# Reading a nanobody interface, change by change

The starting design is a nanobody modelled against a BlaI/MecI/CopY family transcriptional regulator from Cruoricaptor ignavus. All structures and binding outcomes here are computer predictions, not measurements.

Target sequence: MEKLTPAEEHLMLLFWELGEFYLKDAMAALPEPKLHQNTVSTYLKILTKKGFLHAEKEGRLMRYTTAKPREIYANELLDHLIKNYFGGDFDLIQMSYSQHQRPLAKTENSAVSNFLEELTSGKKSKTKKKKKSKK

Starting nanobody: QVQLVESGGGLVQAGGSLRLSCAASGFTYTPTLMAWYRQAPGKEREWVAAIRVSSGSTKYADSVKGRFTISRDNAKNTVYLQMNSLKPEDTAVYYCYVLADGNYWGQGTQVTVSA

Here is the predicted structure of the unmutated complex.
Amino acid sequence: MEKLTPAEEHLMLLFWELGEFYLKDAMAALPEPKLHQNTVSTYLKILTKKGFLHAEKEGRLMRYTTAKPREIYANELLDHLIKNYFGGDFDLIQMSYSQHQRPLAKTENSAVSNFLEELTSGKKSKTKKKKKSKK
Amino acid sequence: QVQLVESGGGLVQAGGSLRLSCAASGFTYTPTLMAWYRQAPGKEREWVAAIRVSSGSTKYADSVKGRFTISRDNAKNTVYLQMNSLKPEDTAVYYCYVLADGNYWGQGTQVTVSA
């Protein structure tokens, strides 16, 4: 299978959220500090060559669409993990995960905690700002 | 009990066509995505095509884009792969894949494309 480097994976997680986009849309969606436009353009070419994006010329612009779905790549990673680290035995993954679960990180749950506090204050609020995660 | 029943494989000459079918049943949760994979002799299993159940959106591997069409029957959990302009390099065991509450695989159907 074609495997993503950590940087490529970070970008694909963003591009899967976009679905269809131009370079300017990719640049607008990047987290700070932003990669340089030339660097992003190079990654777009790499990801197209790896089969994660389709690129179609539209006049002077290149329109990108996601090719391999996020869920398909996730399944391939799981298959790779089963084959290479668990001897082809899927049940061993479940056993390993159950034995080695770690506690949830508190920082991700801060917005949820604030939301729950509003609900328990005697006033029912159906609207609470969640912390946005960049994708 | 989840069941995936594949059919439509066989032997065909280069340039020919085949249509694969996969009937999926027994799911507690509605499938999210249905797909086809293939595995050629001596190669890793590779993704071929996918269809998202909610939107009907389709995606294809570059090696088959323009030649293969994935579709499904909205009234049934049946996914199809129409394979046109077949090449010897399309020779493989083709597997139906369904993503629902877990990952589910069919038994595979052999497609052989002779020169």

Numbering runs sequentially along each chain, without an antibody scheme. The nanobody sits across a target loop, A67 to P69, and the helix that follows. Its L33, Y37, W47, A50 and Y97 gather around the target's I72, while its R52 forms a salt bridge with the target's E71. Further out, the binder's E44 and D62 hydrogen-bond to the target's M1 backbone and H54, respectively.

Each variant is compared with the reference, the best design so far. All changes are in the binder.

## The pocket around the target's I72

How do L33K in CDR1 and N103Q in CDR3 affect recognition of the target?

Prediction: recognition suffers badly. L33 rests against the target's I72, and N103 only grazes its N75 and L78. The variant has no reliable pose. A charge beside hydrophobic I72 may be costly, but the two changes cannot be separated.

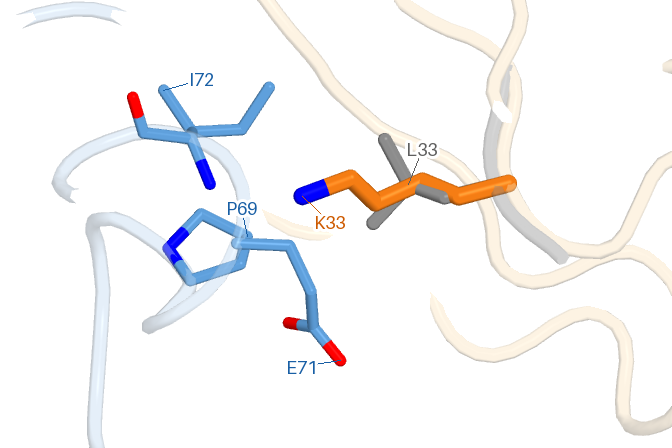
L33K overlaid on the reference pose near the target's P69, E71 and I72, with the old side chain gray, the new one orange and target residues blue. Dashes in these pictures mark polar contacts in a single prediction; the description keeps to bonds found in a majority of the models.

Does L33Y alone push affinity up or down?

Prediction: down, steeply. Leucine's packing on the target's I72 gives way to an uncertain placement of the binder. Perhaps the larger ring does not fit this particular arrangement.

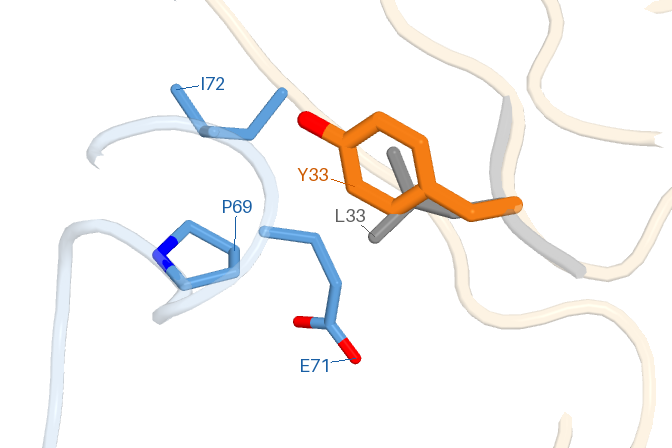
L33Y overlaid on the reference pose beside the target's P69, E71 and I72.

True or false: L33D with A50L in CDR2 would favor binding.

Prediction: false; the pair strongly disfavors it. Both original residues touch the target's I72, and the variant finds no convincing position. Aspartate near the target's acidic E71 and extra bulk at 50 are both plausible causes.

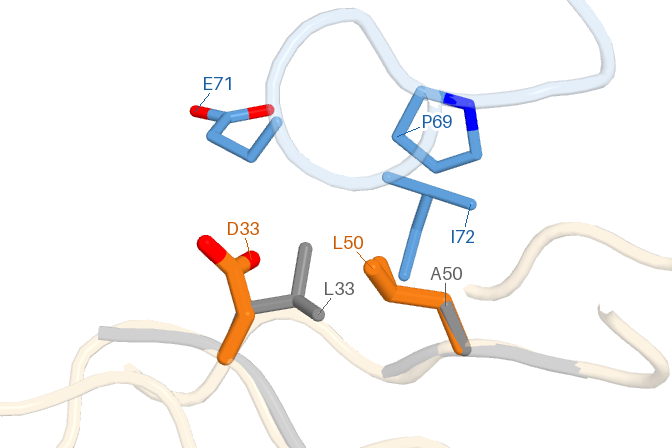
L33D and A50L overlaid on the reference pose near the target's P69, E71 and I72.

## The target's loop and the helix beyond it

What do K59M in CDR2 and Y97R in CDR3 do for recognition?

Prediction: recognition improves, and this becomes the reference. K59 lies along the target's T66, A67 and P69 and hydrogen-bonds to the T66 backbone; methionine keeps only P69. R97 trades tyrosine's packing on the target's I72 and N75 for a salt bridge with D79.

The pose shifts too. The binder's Y37 moves its hydrogen bond from N75 to E76, its L99 gains N75, and its A50 leaves I72. Arginine plausibly suits this acidic stretch of helix, though neither change is tested alone.

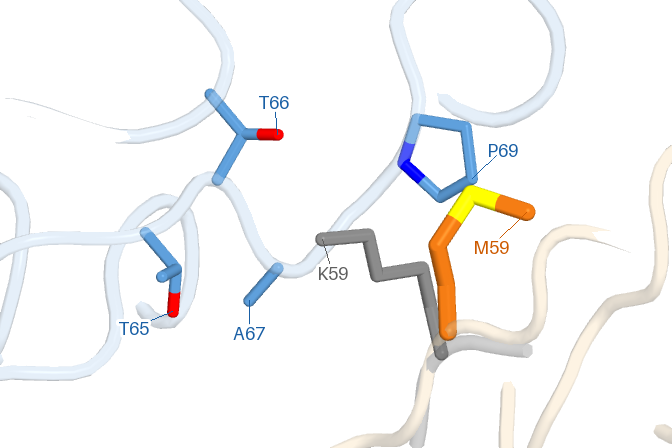
K59M beside the target's T65, T66, A67 and P69.

Which way does affinity move with R52N in CDR2 and N103Q?

Prediction: sharply down. In the reference, R52 pairs with the target's E71 and N103 hydrogen-bonds to its N75. The variant cannot be placed with confidence. Asparagine removes the charge and glutamine lengthens the amide's reach, so either could contribute.

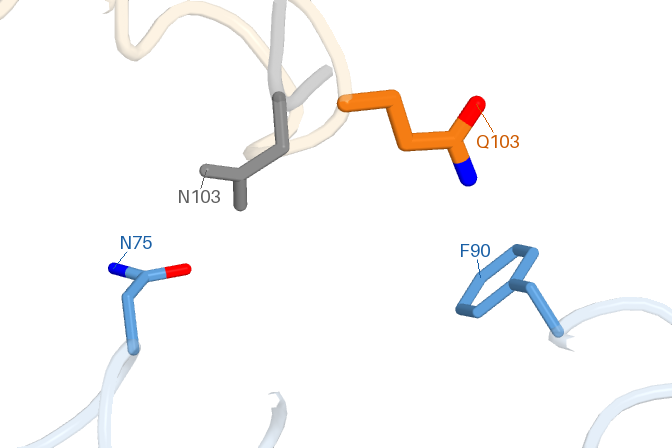
N103Q overlaid on the reference pose near the target's N75 and F90.

True or false: M59S would favor binding.

Prediction: true, and it is carried forward. Methionine packs against the target's P69, whereas serine just brushes A67 and P69; the binder's L33 also loses contact with E71. Reduced contact does not explain a gain, although a small polar residue may sit more easily beside this loop.

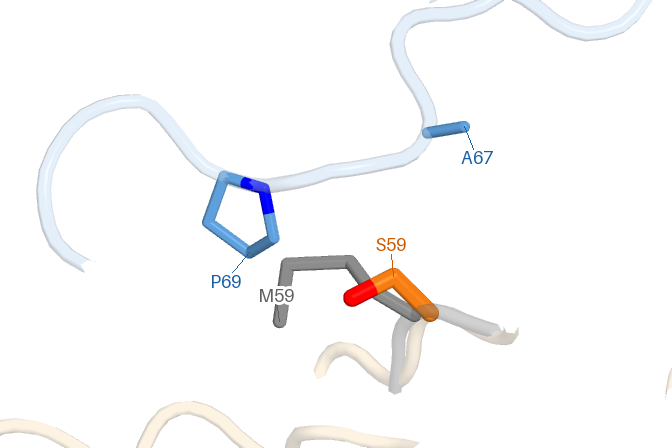
M59S next to the target's A67 and P69.

How does recognition respond to A50F with S59W?

Prediction: it suffers severely. A50 lightly touches the target's P69 and I72, and S59 its A67 and P69. With two aromatic rings in their place, no dependable pose emerges. Light contact need not mean spare room.

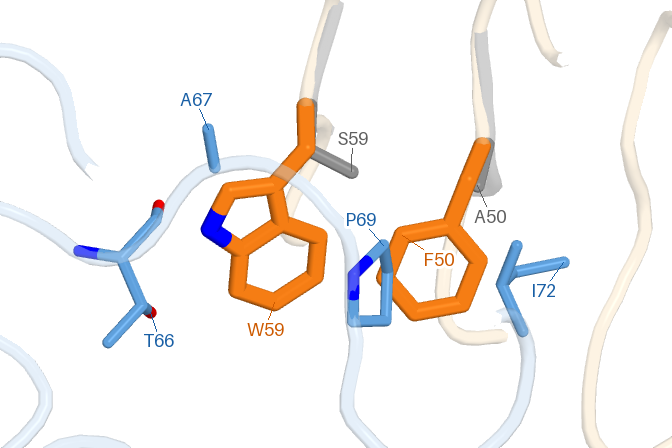
A50F and S59W overlaid on the reference pose near the target's T66, A67, P69 and I72.

## CDR1 and the target's E71

Do L33Y and N103L raise or lower affinity?

Prediction: they lower it. Y33 keeps leucine's packing on the target's P69 and I72, and adds packing and a hydrogen bond with E71. L103 swaps a hydrogen bond to the target's N75 for packing on N75, L78 and F90. The binder's A50 and S59 settle against I72 and P69, respectively, while its Y37 leaves I72. The lost hydrogen bond may outweigh the added contacts.

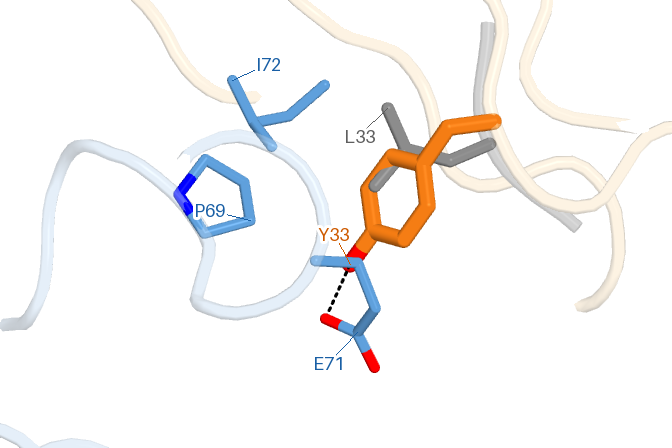
L33Y among the target's P69, E71 and I72.

True or false: L33M with A50R would favor binding.

Prediction: false; binding is heavily disfavored. L33 packs on the target's P69 and I72, which A50 skims, and the variant has no trustworthy pose. A long, charged arginine seems ill suited to that nonpolar patch, though methionine may share the blame.

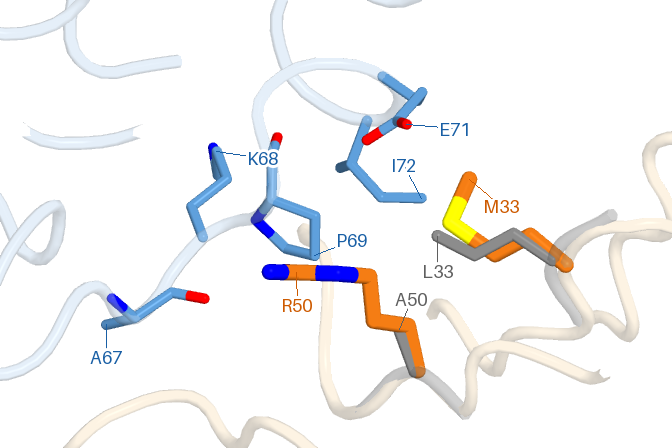
L33M and A50R overlaid on the reference pose near the target's A67, K68, P69, E71 and I72.

What happens to recognition with L33Y and S55D in CDR2?

Prediction: it improves, giving a new reference. Y33 again adds packing and a hydrogen bond with the target's E71 to leucine's contacts with P69 and I72. Position 55 makes no lasting contact before or after. The binder's A50 and S59 gain the same packing as before, Y37 leaves I72, and R52 loses its salt bridge to E71.

Unlike the previous tyrosine variant, this one keeps N103; unlike the first, it has S59 and R97. Tyrosine's value appears to depend on its surroundings, and a contribution from D55 cannot be excluded.

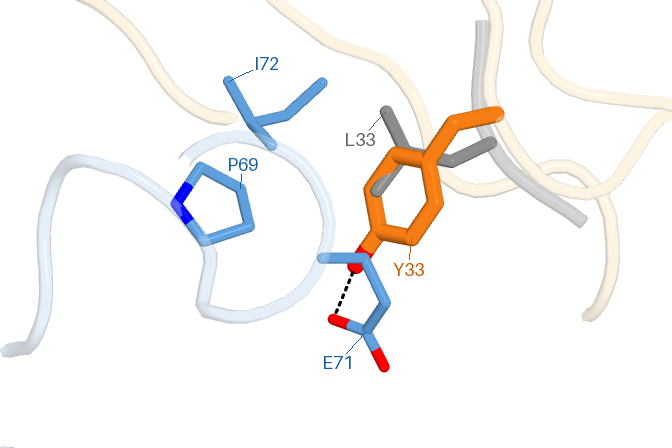
L33Y with the target's P69, E71 and I72.

## The CDR loops along the helix

Does G102V in CDR3 move affinity up or down?

Prediction: neither, it seems, so the reference stays. Glycine has no steady contact and valine only grazes the target's F90, probably too lightly to matter.

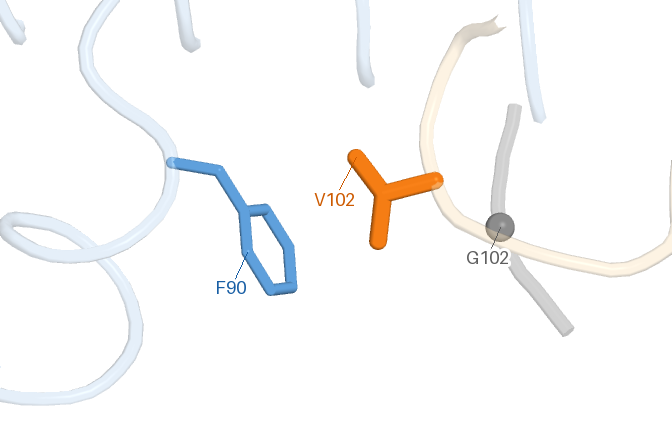
G102V near the target's F90.

True or false: A50M with L99A in CDR3 would favor binding.

Prediction: false; it disfavors binding by a wide margin. A50 packs on the target's I72 and L99 on its N75, and the variant's placement is unresolved. Crowding at one position, a gap at the other, or both could be responsible.

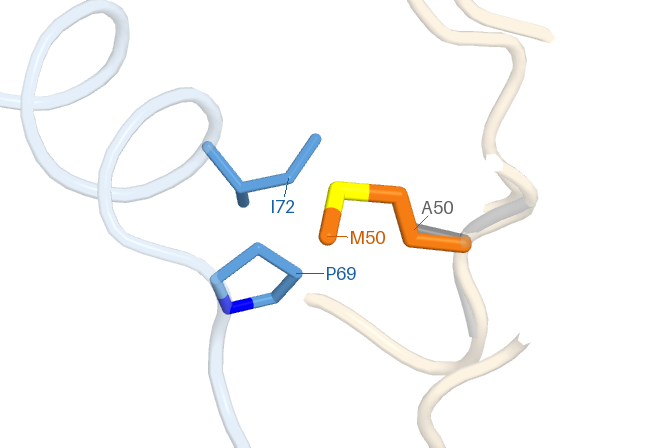
A50M overlaid on the reference pose beside the target's P69 and I72.

How does R52N alone affect recognition?

Prediction: recognition falls steeply. R52 no longer has a steady target contact, yet asparagine leaves the binder without a credible pose. Contacts do not explain this. Arginine might support CDR2's shape or offer general attraction to the acidic helix.

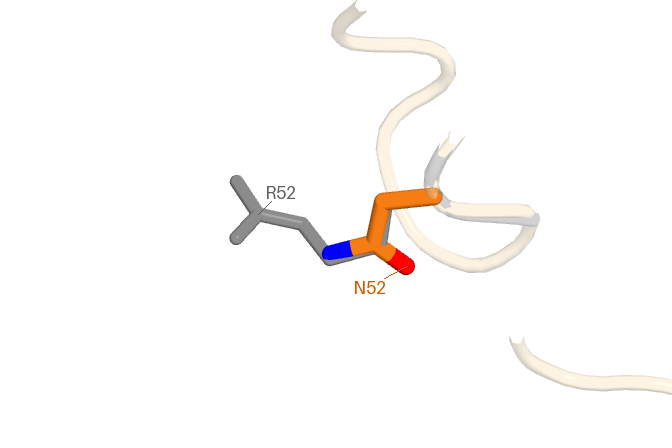
R52N overlaid on the reference pose, with no target residue close enough to draw.

Where do Y33I and R97Y take affinity?

Prediction: far down. I33 packs on the target's P69 and E71 but loses tyrosine's hydrogen bond and its contact with I72. Y97 returns to the target's I72 and N75, giving up the D79 salt bridge. The binder's L99 leaves N75, and its R52 regains E71. That recovered bridge apparently cannot offset the losses.

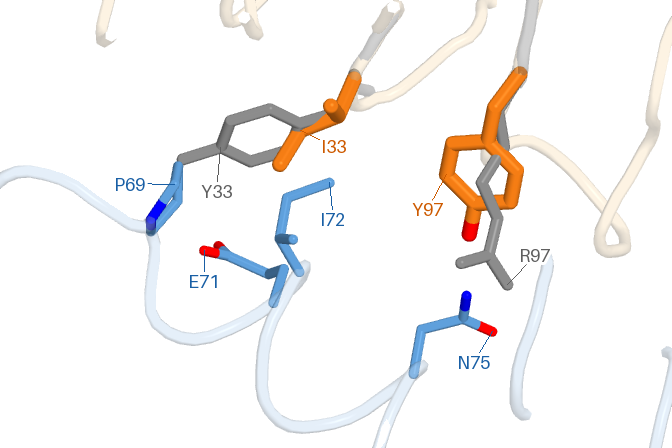
Y33I and R97Y near the target's P69, E71, I72 and N75, with the reference binder overlaid on the new pose.

True or false: S54A in CDR2 with G102V would favor binding.

Prediction: false; binding looks essentially unaffected, and neither change is kept. Neither position holds a contact before or after, which fits their apparent tolerance.

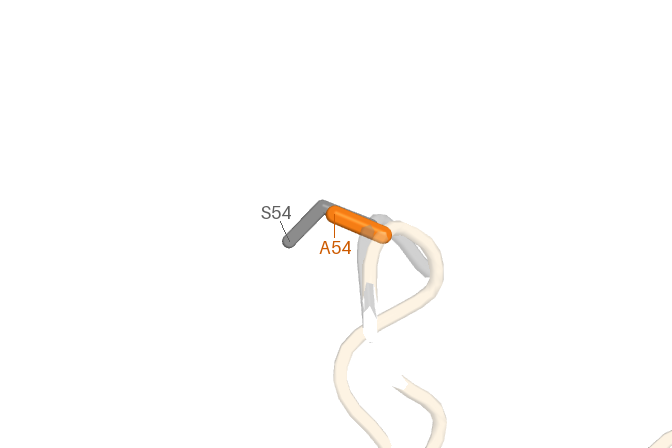
S54A, with no target residue near enough to draw.

What is the effect of Y33R and N103E on recognition?

Prediction: recognition suffers greatly. Y33 packs on the target's P69, E71 and I72 and hydrogen-bonds to E71, while N103 hydrogen-bonds to its N75. The variant has no well-defined pose. Arginine could in principle pair with E71 but may replace the ring poorly, and glutamate brings negative charge toward an acidic helix.

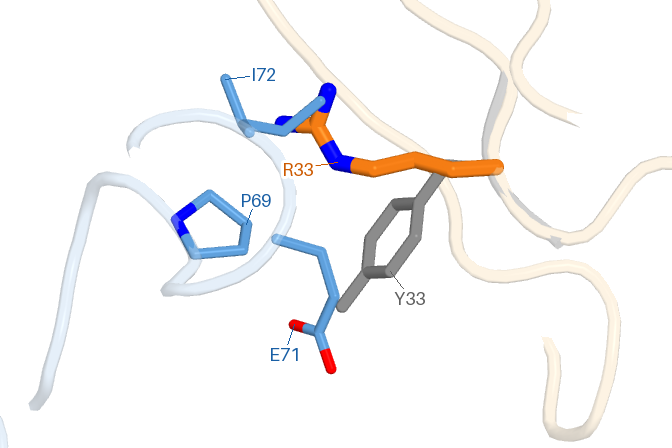
Y33R overlaid on the reference pose near the target's P69, E71 and I72.

## What this target wants

The best design carries L33Y, S55D, K59S and Y97R. Its predicted binding is far better than the starting design's, with moderate confidence in the modelled interface.

Final nanobody: QVQLVESGGGLVQAGGSLRLSCAASGFTYTPTYMAWYRQAPGKEREWVAAIRVSDGSTSYADSVKGRFTISRDNAKNTVYLQMNSLKPEDTAVYYCRVLADGNYWGQGTQVTVSA

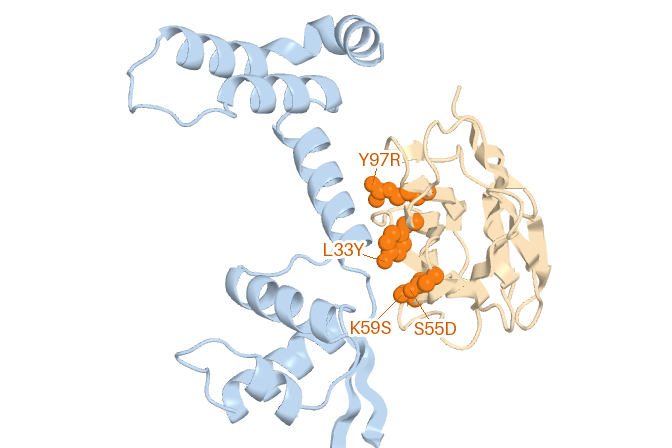
The final complex, with the target pale blue, the binder pale orange and side chains that differ from the start as orange spheres.

The predictions favor nonpolar packing around the target's P69 and I72, supplied by the binder's Y33, W47 and A50, with polar partners along the helix. The binder's Y33 pairs with E71, N103 with N75, Y37 with E76 and R97 with D79, while its L99 packs on N75. Tyrosine at 33 is favored only in the later setting, alongside S59, R97, N103 and D55. Framework contacts to the target's M1 and H54 persist but go untested.

The predictions also favor small residues at binder positions 50 and 59, with serine preferred to methionine at 59, and keeping R52 even without a visible contact. Positions 54 and 102 tolerate the changes tried. Charge at 33, bulk at 50 and replacement of N103 all look best avoided, though each appears only alongside another change.